Side-chain changes in a minibinder for a bacterial putative pre-16S rRNA nuclease

Target: MERILGIDVGDKRIGVAVTDPLQITAQGVMTLKRKTRDDDLEAFRDLIARYEIKKVVAGLPLNMDGSESAQTRKTINFCQFIKKRLKIEIIYIDERLTSSWSEKVLIEGNVSRENRKDYIDMLAAQMILQSYMDRAVK

Starting binder: SEEERQEILFYRIKKLMDEFRDLLAEKMKGKRKREFDEEEREQLEMWKELMGKVFKLLSSPDPSEESFERIIEELERAIEEIREQQ

Modelled complex:
């Protein structure tokens, strides 16, 4: 069974998780520290090749009322960029439907320690991917 | 120092999270989600719950050592239970 990649797109960092080969659990893989658009593309090319990915699930950071925010547009723009260049399928999942969204709202006060930020971002991607798998079985 | 102790506890949490996930994946190998018995469903739900608790802990502004230790204890208990079932 092919693996699915889950991502949490941010301005400075992208959390990355992958499913096990049976698509039961999600595992955090890394947090990509964003550089240029081309550097980010090459990092994703490597991830897609390494895990033989054909489908990427991305969290969609909507406003509470379901309207698009600036971050929503940035996420879509990045995902469309990699979709076109790497010829992969992109599935968006509404982050309001994931447990990671409520905690992200609570941490806007810059309360996370620097050494934990990478792990937090990986967990967010992991939770996004797990939510996708839970909904897909319904 | 307190910061150094929290780093040790944080590292422990990461190791336990990996261990629990690996045990679940191995236990559920070769099964579809519909084939899970009640125990396996409960263990998967516990994994999802612990992911959320760890996320909340690490995102908190000034988590106490006790908060780290409680999560570690929950993780250790969950791992022990799945190992006893194998």
């Amino acid at each position: 069974m092919e693996r699915i990649l889950g991502i949490d797109v941010g301005d400075k960092r992208i959390g990355v998780a992958v499913t096990d080969p049976l698509q039961i659990t999600a595992q955090g893989v890394m947090t990509l520290k964003r550089k240029t658009r081309d550097d980010d593309l090459e990092a994703f090319r490597d991830l897609i090749a390494r895990y033989e990915i054909k489908k990427v699930v991305a969290g969609l950071p909507l406003n509470m009322d379901g309207s698009e925010s600036a971050q929503t547009r940035k996420t879509i723009n990045f995902c469309q960029f990699i979709k076109k260049r790497l010829k992969i399928e992109i599935i968006y999942i509404d982050e309001r439907l994931t447990s990671s969204w409520s905690e992200k709202v609570l941490i806007e006060g810059n309360v996370s320690r620097e050494n934990r930020k990478d792990y937090i971002d990986m967990l967010a991607a992991q939770m996004i991917l797990q939510s996708y798998m839970d909904r897909a079985v319904k | 120092s307190e910061e150094e102790r929290q780093e040790i506890l944080f590292y422990r949490i990461k190791k336990l999270m990996d261990e629990f996930r690996d045990l679940l994946a191995e236990k559920m190998k070769g099964k579809r989600k519909r084939e899970f018995d009640e125990e396996e469903r409960e263990q998967l739900e516990m994994w999802k719950e612990l992911m959320g608790k760890v996320f909340k802990l690490l995102s908190s502004p000034d988590p106490s050592e006790e908060s780290f230790e409680r999560i570690i204890e929950e993780l250790e208990r969950a791992i022990e239970e799945i190992r006893e079932q194998q």

All structures and outcomes described here were computed, with effects judged at the predicted interface rather than measured.

The first variant combined R21→Q and S60→E. Binder R21, in helix 1, had hydrogen-bonded to and packed against target Q27, while S60, in a loop, had grazed target V111. The modelled interface deteriorated sharply, and no reliable binding arrangement emerged. Neither substitution could be singled out as the cause.

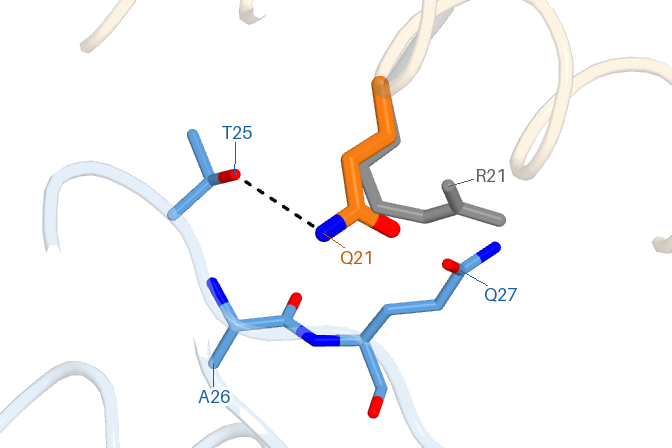
R21→Q near target T25, A26 and Q27, with the old side chain in gray, the new one in orange and target residues in blue. In every panel, a dashed line is a polar contact in that particular model; the text goes by what most predictions agree on, which may be fewer bonds.

E3→I replaced a helix 1 glutamate that lay against target R113 and formed a salt bridge with it. Predicted binding was essentially unchanged. Isoleucine, which carries no charge, only brushed the arginine, suggesting that this salt bridge contributed little.

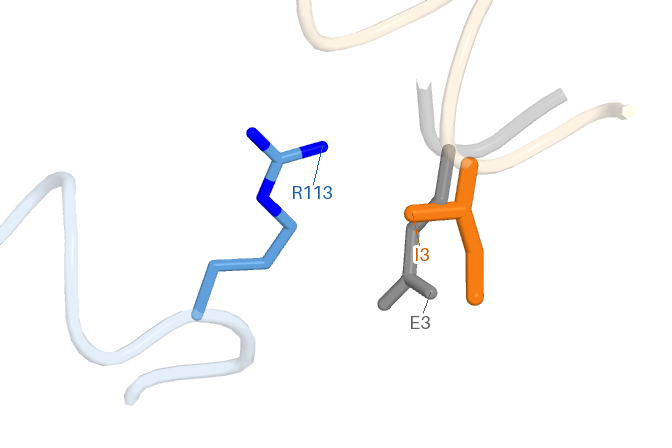
E3→I beside target R113.

F55→Y added a hydroxyl to a helix 2 ring that nestled among target E103, K104, I120, L123, A124 and M127. The predicted effect was neutral. Tyrosine kept all six neighbours, although binder R21 lost its hydrogen bond to target Q27. This largely hydrophobic site apparently accepted either ring.

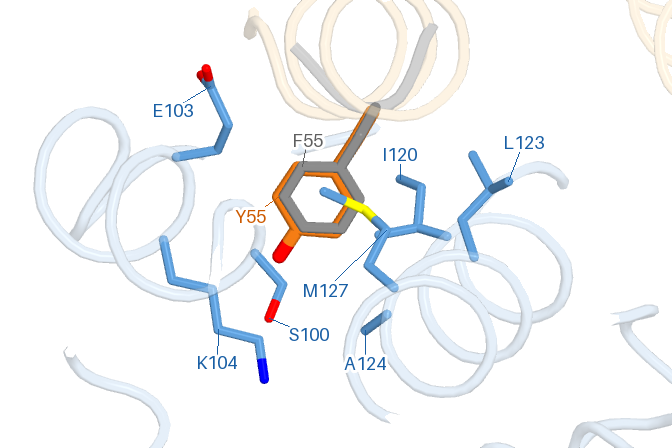
F55→Y among target S100, E103, K104, I120, L123, A124 and M127.

Also in helix 2, M51→I changed a methionine resting on target Q126, M127 and Q130. The modelled interface held steady. The shorter, branched isoleucine no longer reached Q130, but retaining nonpolar contact with Q126 and M127 seemed sufficient.

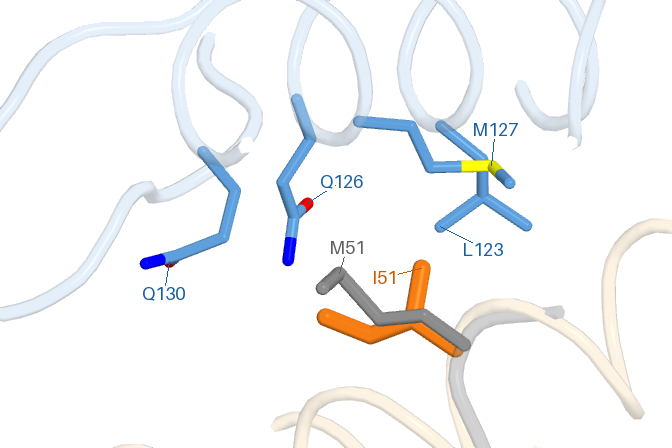
M51→I near target L123, Q126, M127 and Q130.

E7→H altered a helix 1 glutamate that made a hydrogen bond to target N115 and a salt bridge with target R116. This variant was predicted to bind far worse than the running best, still the starting design. Its placement on the target was uncertain, but a bulky, mostly neutral ring plausibly made a poor substitute for a flexible acid beside an arginine.

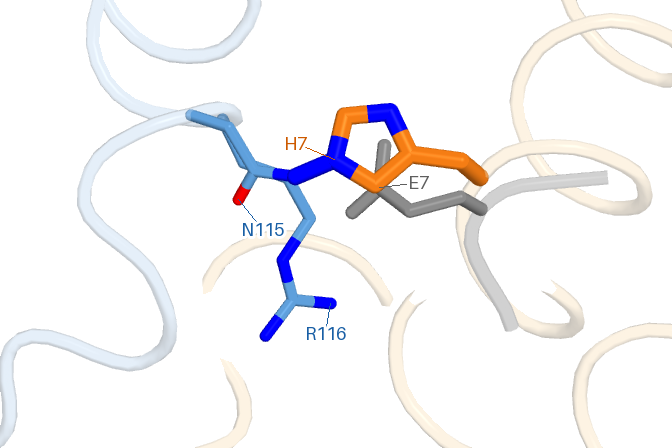
E7→H beside target N115 and R116.

F10→W enlarged a helix 1 ring that lay against target R116 and Y119. The predicted effect was strongly negative. There was no dependable model of the complex to inspect, though tryptophan's double ring may have been too large for the space.

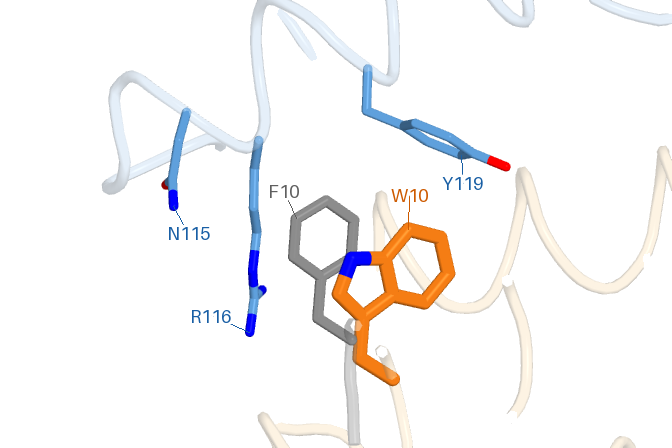
F10→W near target N115, R116 and Y119.

The next variant paired K56→Y with P61→G. Binder K56, in helix 2, had touched target E103, and the loop residue P61 had rested on target V111. Predicted binding stayed about level. Tyrosine contacted both E103 and I107 of the target, glycine only skimmed N110 and V111, and binder R21 lost its hydrogen bond to target Q27. Gains and losses may have cancelled, or all may have been minor.

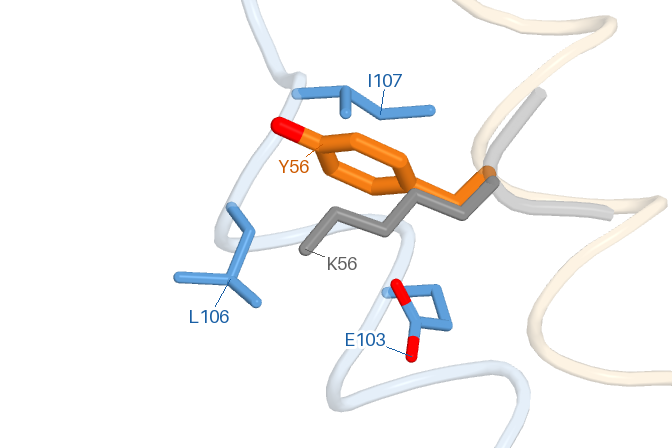
K56→Y near target E103, L106 and I107.

A25→L lengthened a helix 1 side chain that had scarcely reached target T25. The modelled interface improved, and this variant became the running best. Leucine packed against D20 and T25 in a target loop, probably filling space that alanine's methyl group had left empty.

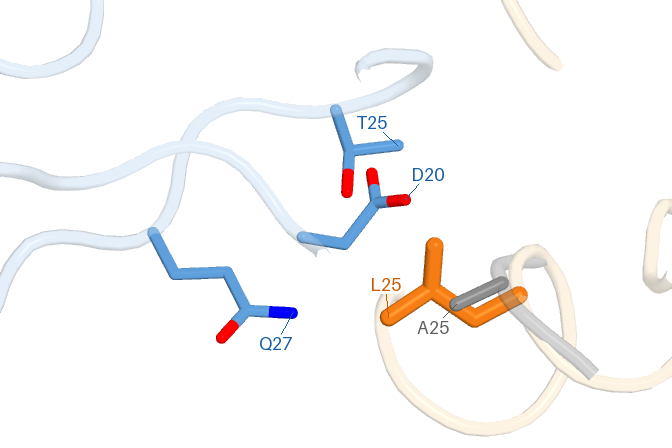
A25→L near target D20, T25 and Q27.

With L25 carried forward, K14→P replaced a helix 1 lysine that leaned on target Y119. Predicted binding became much worse, and the binder could not be placed with confidence. Proline lacks the backbone NH needed for helical hydrogen bonding, so it likely distorted the helix as well as removing the lysine contact.

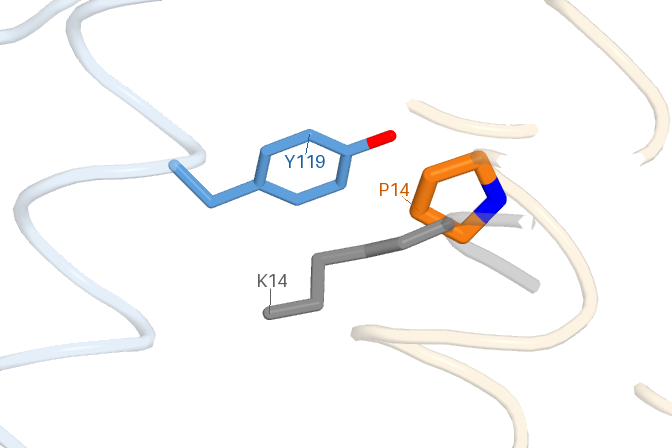
K14→P beside target Y119.

F36→L changed a binder loop residue whose ring sat against target I24. The predicted effect was negative. Leucine made only glancing contact with I24, though that alone did not establish why it fared worse.

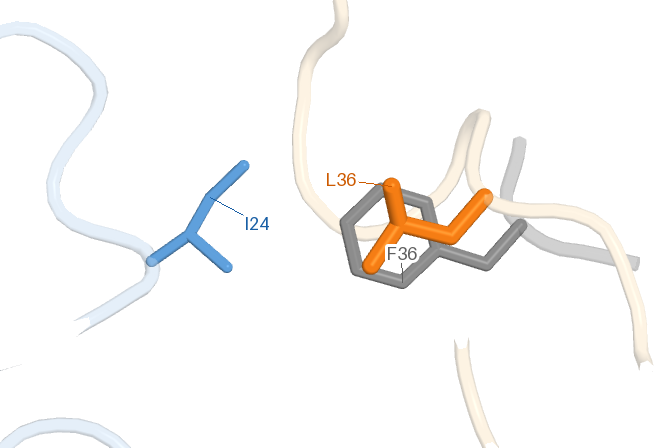
F36→L beside target I24.

In helix 3, F68→V shrank a residue that had just grazed target R116. The modelled interface was no better or worse overall. Valine had no consistent target contact, but helix 1 changed partners. Binder Q6 lost its hydrogen bond to target R116, and E7 lost salt bridges with target R113 and R116 while settling against N115. Binder K14 and D18 gained hydrogen bonds to the target's G28 backbone and Q27, respectively. These polar contacts appeared interchangeable, so the earlier result for histidine at position 7 may have reflected more than a lost salt bridge.

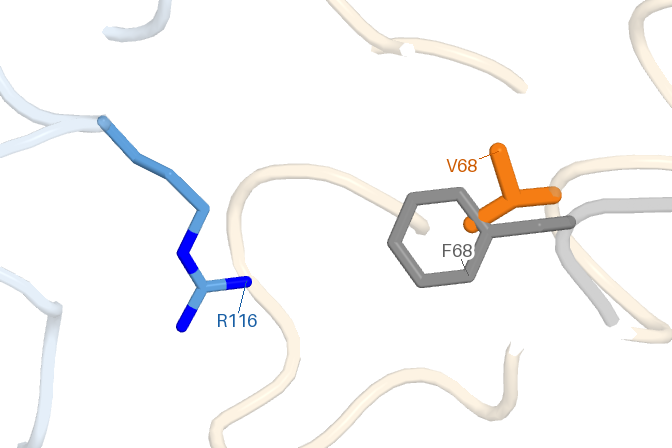
F68→V near target R116.

F36→Y added a hydroxyl to the loop phenylalanine that contacted target I24. This variant was predicted to bind about as well as the running best. Tyrosine only brushed I24, while binder R21, L25 and K29 gained contacts with target T25, I24 and L22, respectively, and binder E3 stopped packing against target R113. Leucine had loosened the same I24 contact with a different outcome, so that contact seemed a poor guide to this position.

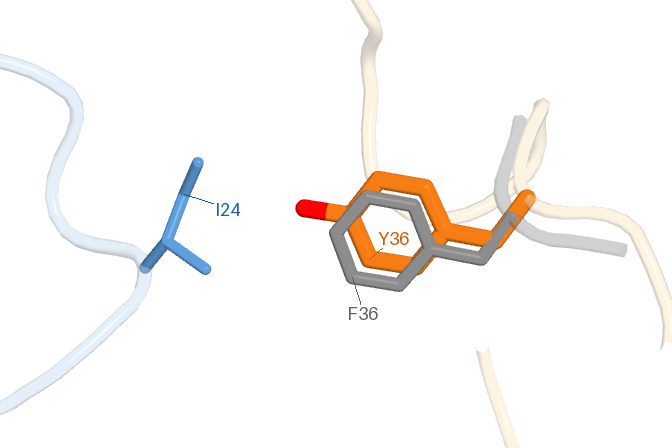
F36→Y beside target I24.

R21→K kept the positive charge of a helix 1 residue that, in the running best, rested on target Q27. The modelled interface deteriorated. Lysine still touched Q27, and the only contact lost was a distant one, between binder F55 and target S100. The local contacts offered no clear explanation.

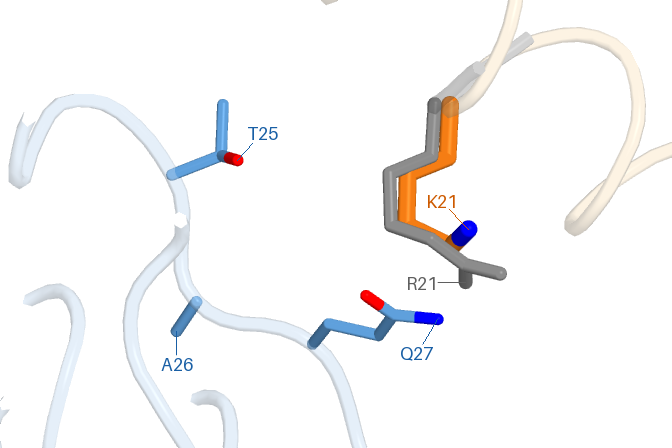
R21→K near target T25, A26 and Q27.

R21→A cut the same arginine, which lay against target Q27, down to a methyl group. Predicted binding hardly moved. Alanine packed against target T25 and Q27, while binder K14 gained contacts with target G28 and M122, including a hydrogen bond to the G28 backbone. Binder E3 lost its packing and salt bridge with target R113, and Q6 its hydrogen bond to target R116. Position 21 therefore seemed not to require a positive charge, perhaps because helix 1 could settle differently around a small residue.

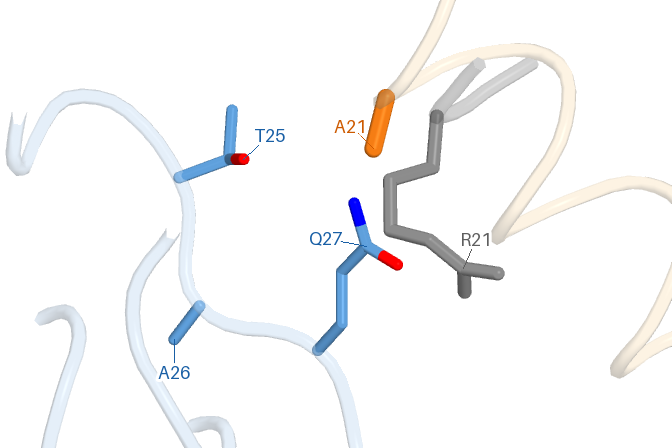
R21→A near target T25, A26 and Q27.

K33→R and Q86→L were introduced together. Binder K33, in a loop, had formed a salt bridge with target D134 and touched V137, whereas the terminal Q86 had no lasting target contact. The pair was predicted to bind better and became the running best. Arginine kept both interactions and also reached target I24, L86 stayed clear of the target, and binder E7 lost its salt bridge with target R113. Arginine's longer reach was a plausible reason for the gain, but neither substitution was tested alone.

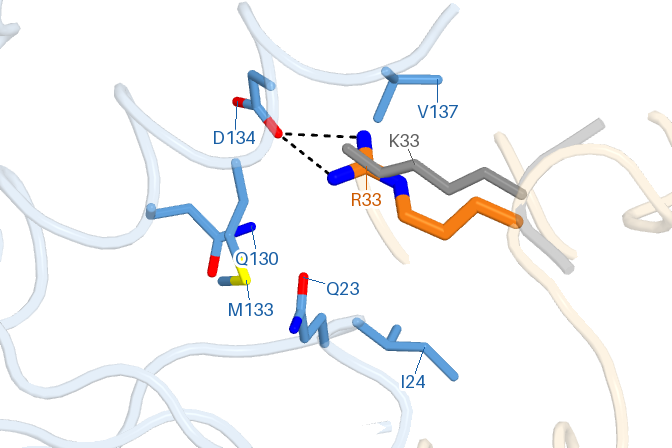
K33→R near target Q23, I24, Q130, M133, D134 and V137.

On the design now carrying L25, R33 and L86, F36→M replaced the loop ring that rested on target I24. The predicted effect was positive, making this the running best. Methionine had no consistent target contact, so direct packing did not explain the improvement. Its flexible, unbranched side chain may have let the loop settle more comfortably, although leucine and tyrosine had been tried without R33 and L86, which limited the comparison.

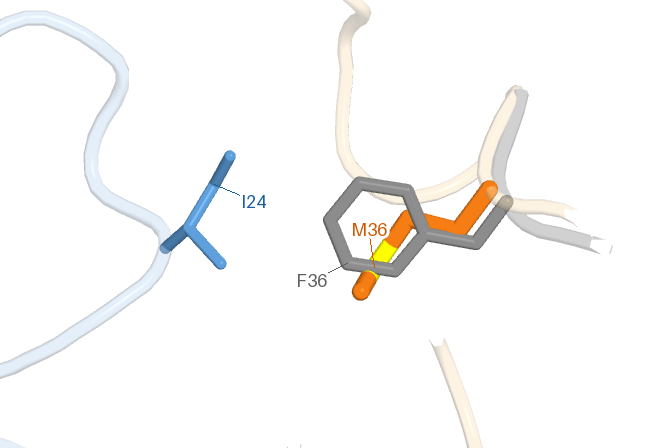
F36→M near target I24.

The best design overall carried A25→L, K33→R, F36→M and Q86→L, and was predicted to bind far better than the starting design, with a confidently modelled interface.

Final binder: SEEERQEILFYRIKKLMDEFRDLLLEKMKGKRRREMDEEEREQLEMWKELMGKVFKLLSSPDPSEESFERIIEELERAIEEIREQL

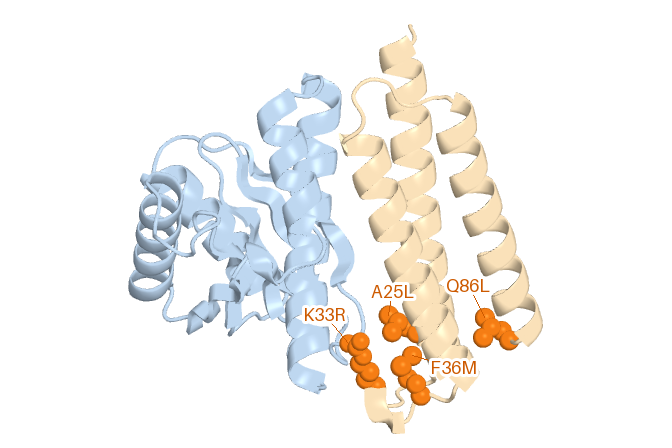
The whole final complex, with the target in pale blue, the binder in pale orange and side chains that differ from the start as orange spheres.

For this target, the predictions favored a nonpolar face on binder helix 2, with M51, V54, F55 and L58 covering the target helix around I120, L123 and M127. Position 55 accepted phenylalanine or tyrosine, and position 51 methionine or isoleucine. They also favored enclosing the target loop around I24 with binder L25, M28, R33 and L44, with leucine preferred to alanine at 25. Basic residues at 33 and 48 paired with target D134. Methionine fared best at 36, in the presence of R33 and L86, despite making no stable contact.

Along helix 1, the predictions favored keeping glutamate at 7 near target N115, phenylalanine at 10 against target R116 and Y119, and a helix-compatible lysine at 14. Arginine or alanine suited position 21, and the charge at 3 appeared dispensable. The models argued most strongly against histidine at 7, tryptophan at 10, proline at 14 and the combination of glutamine at 21 with glutamate at 60, and also disfavored lysine at 21 and leucine at 36.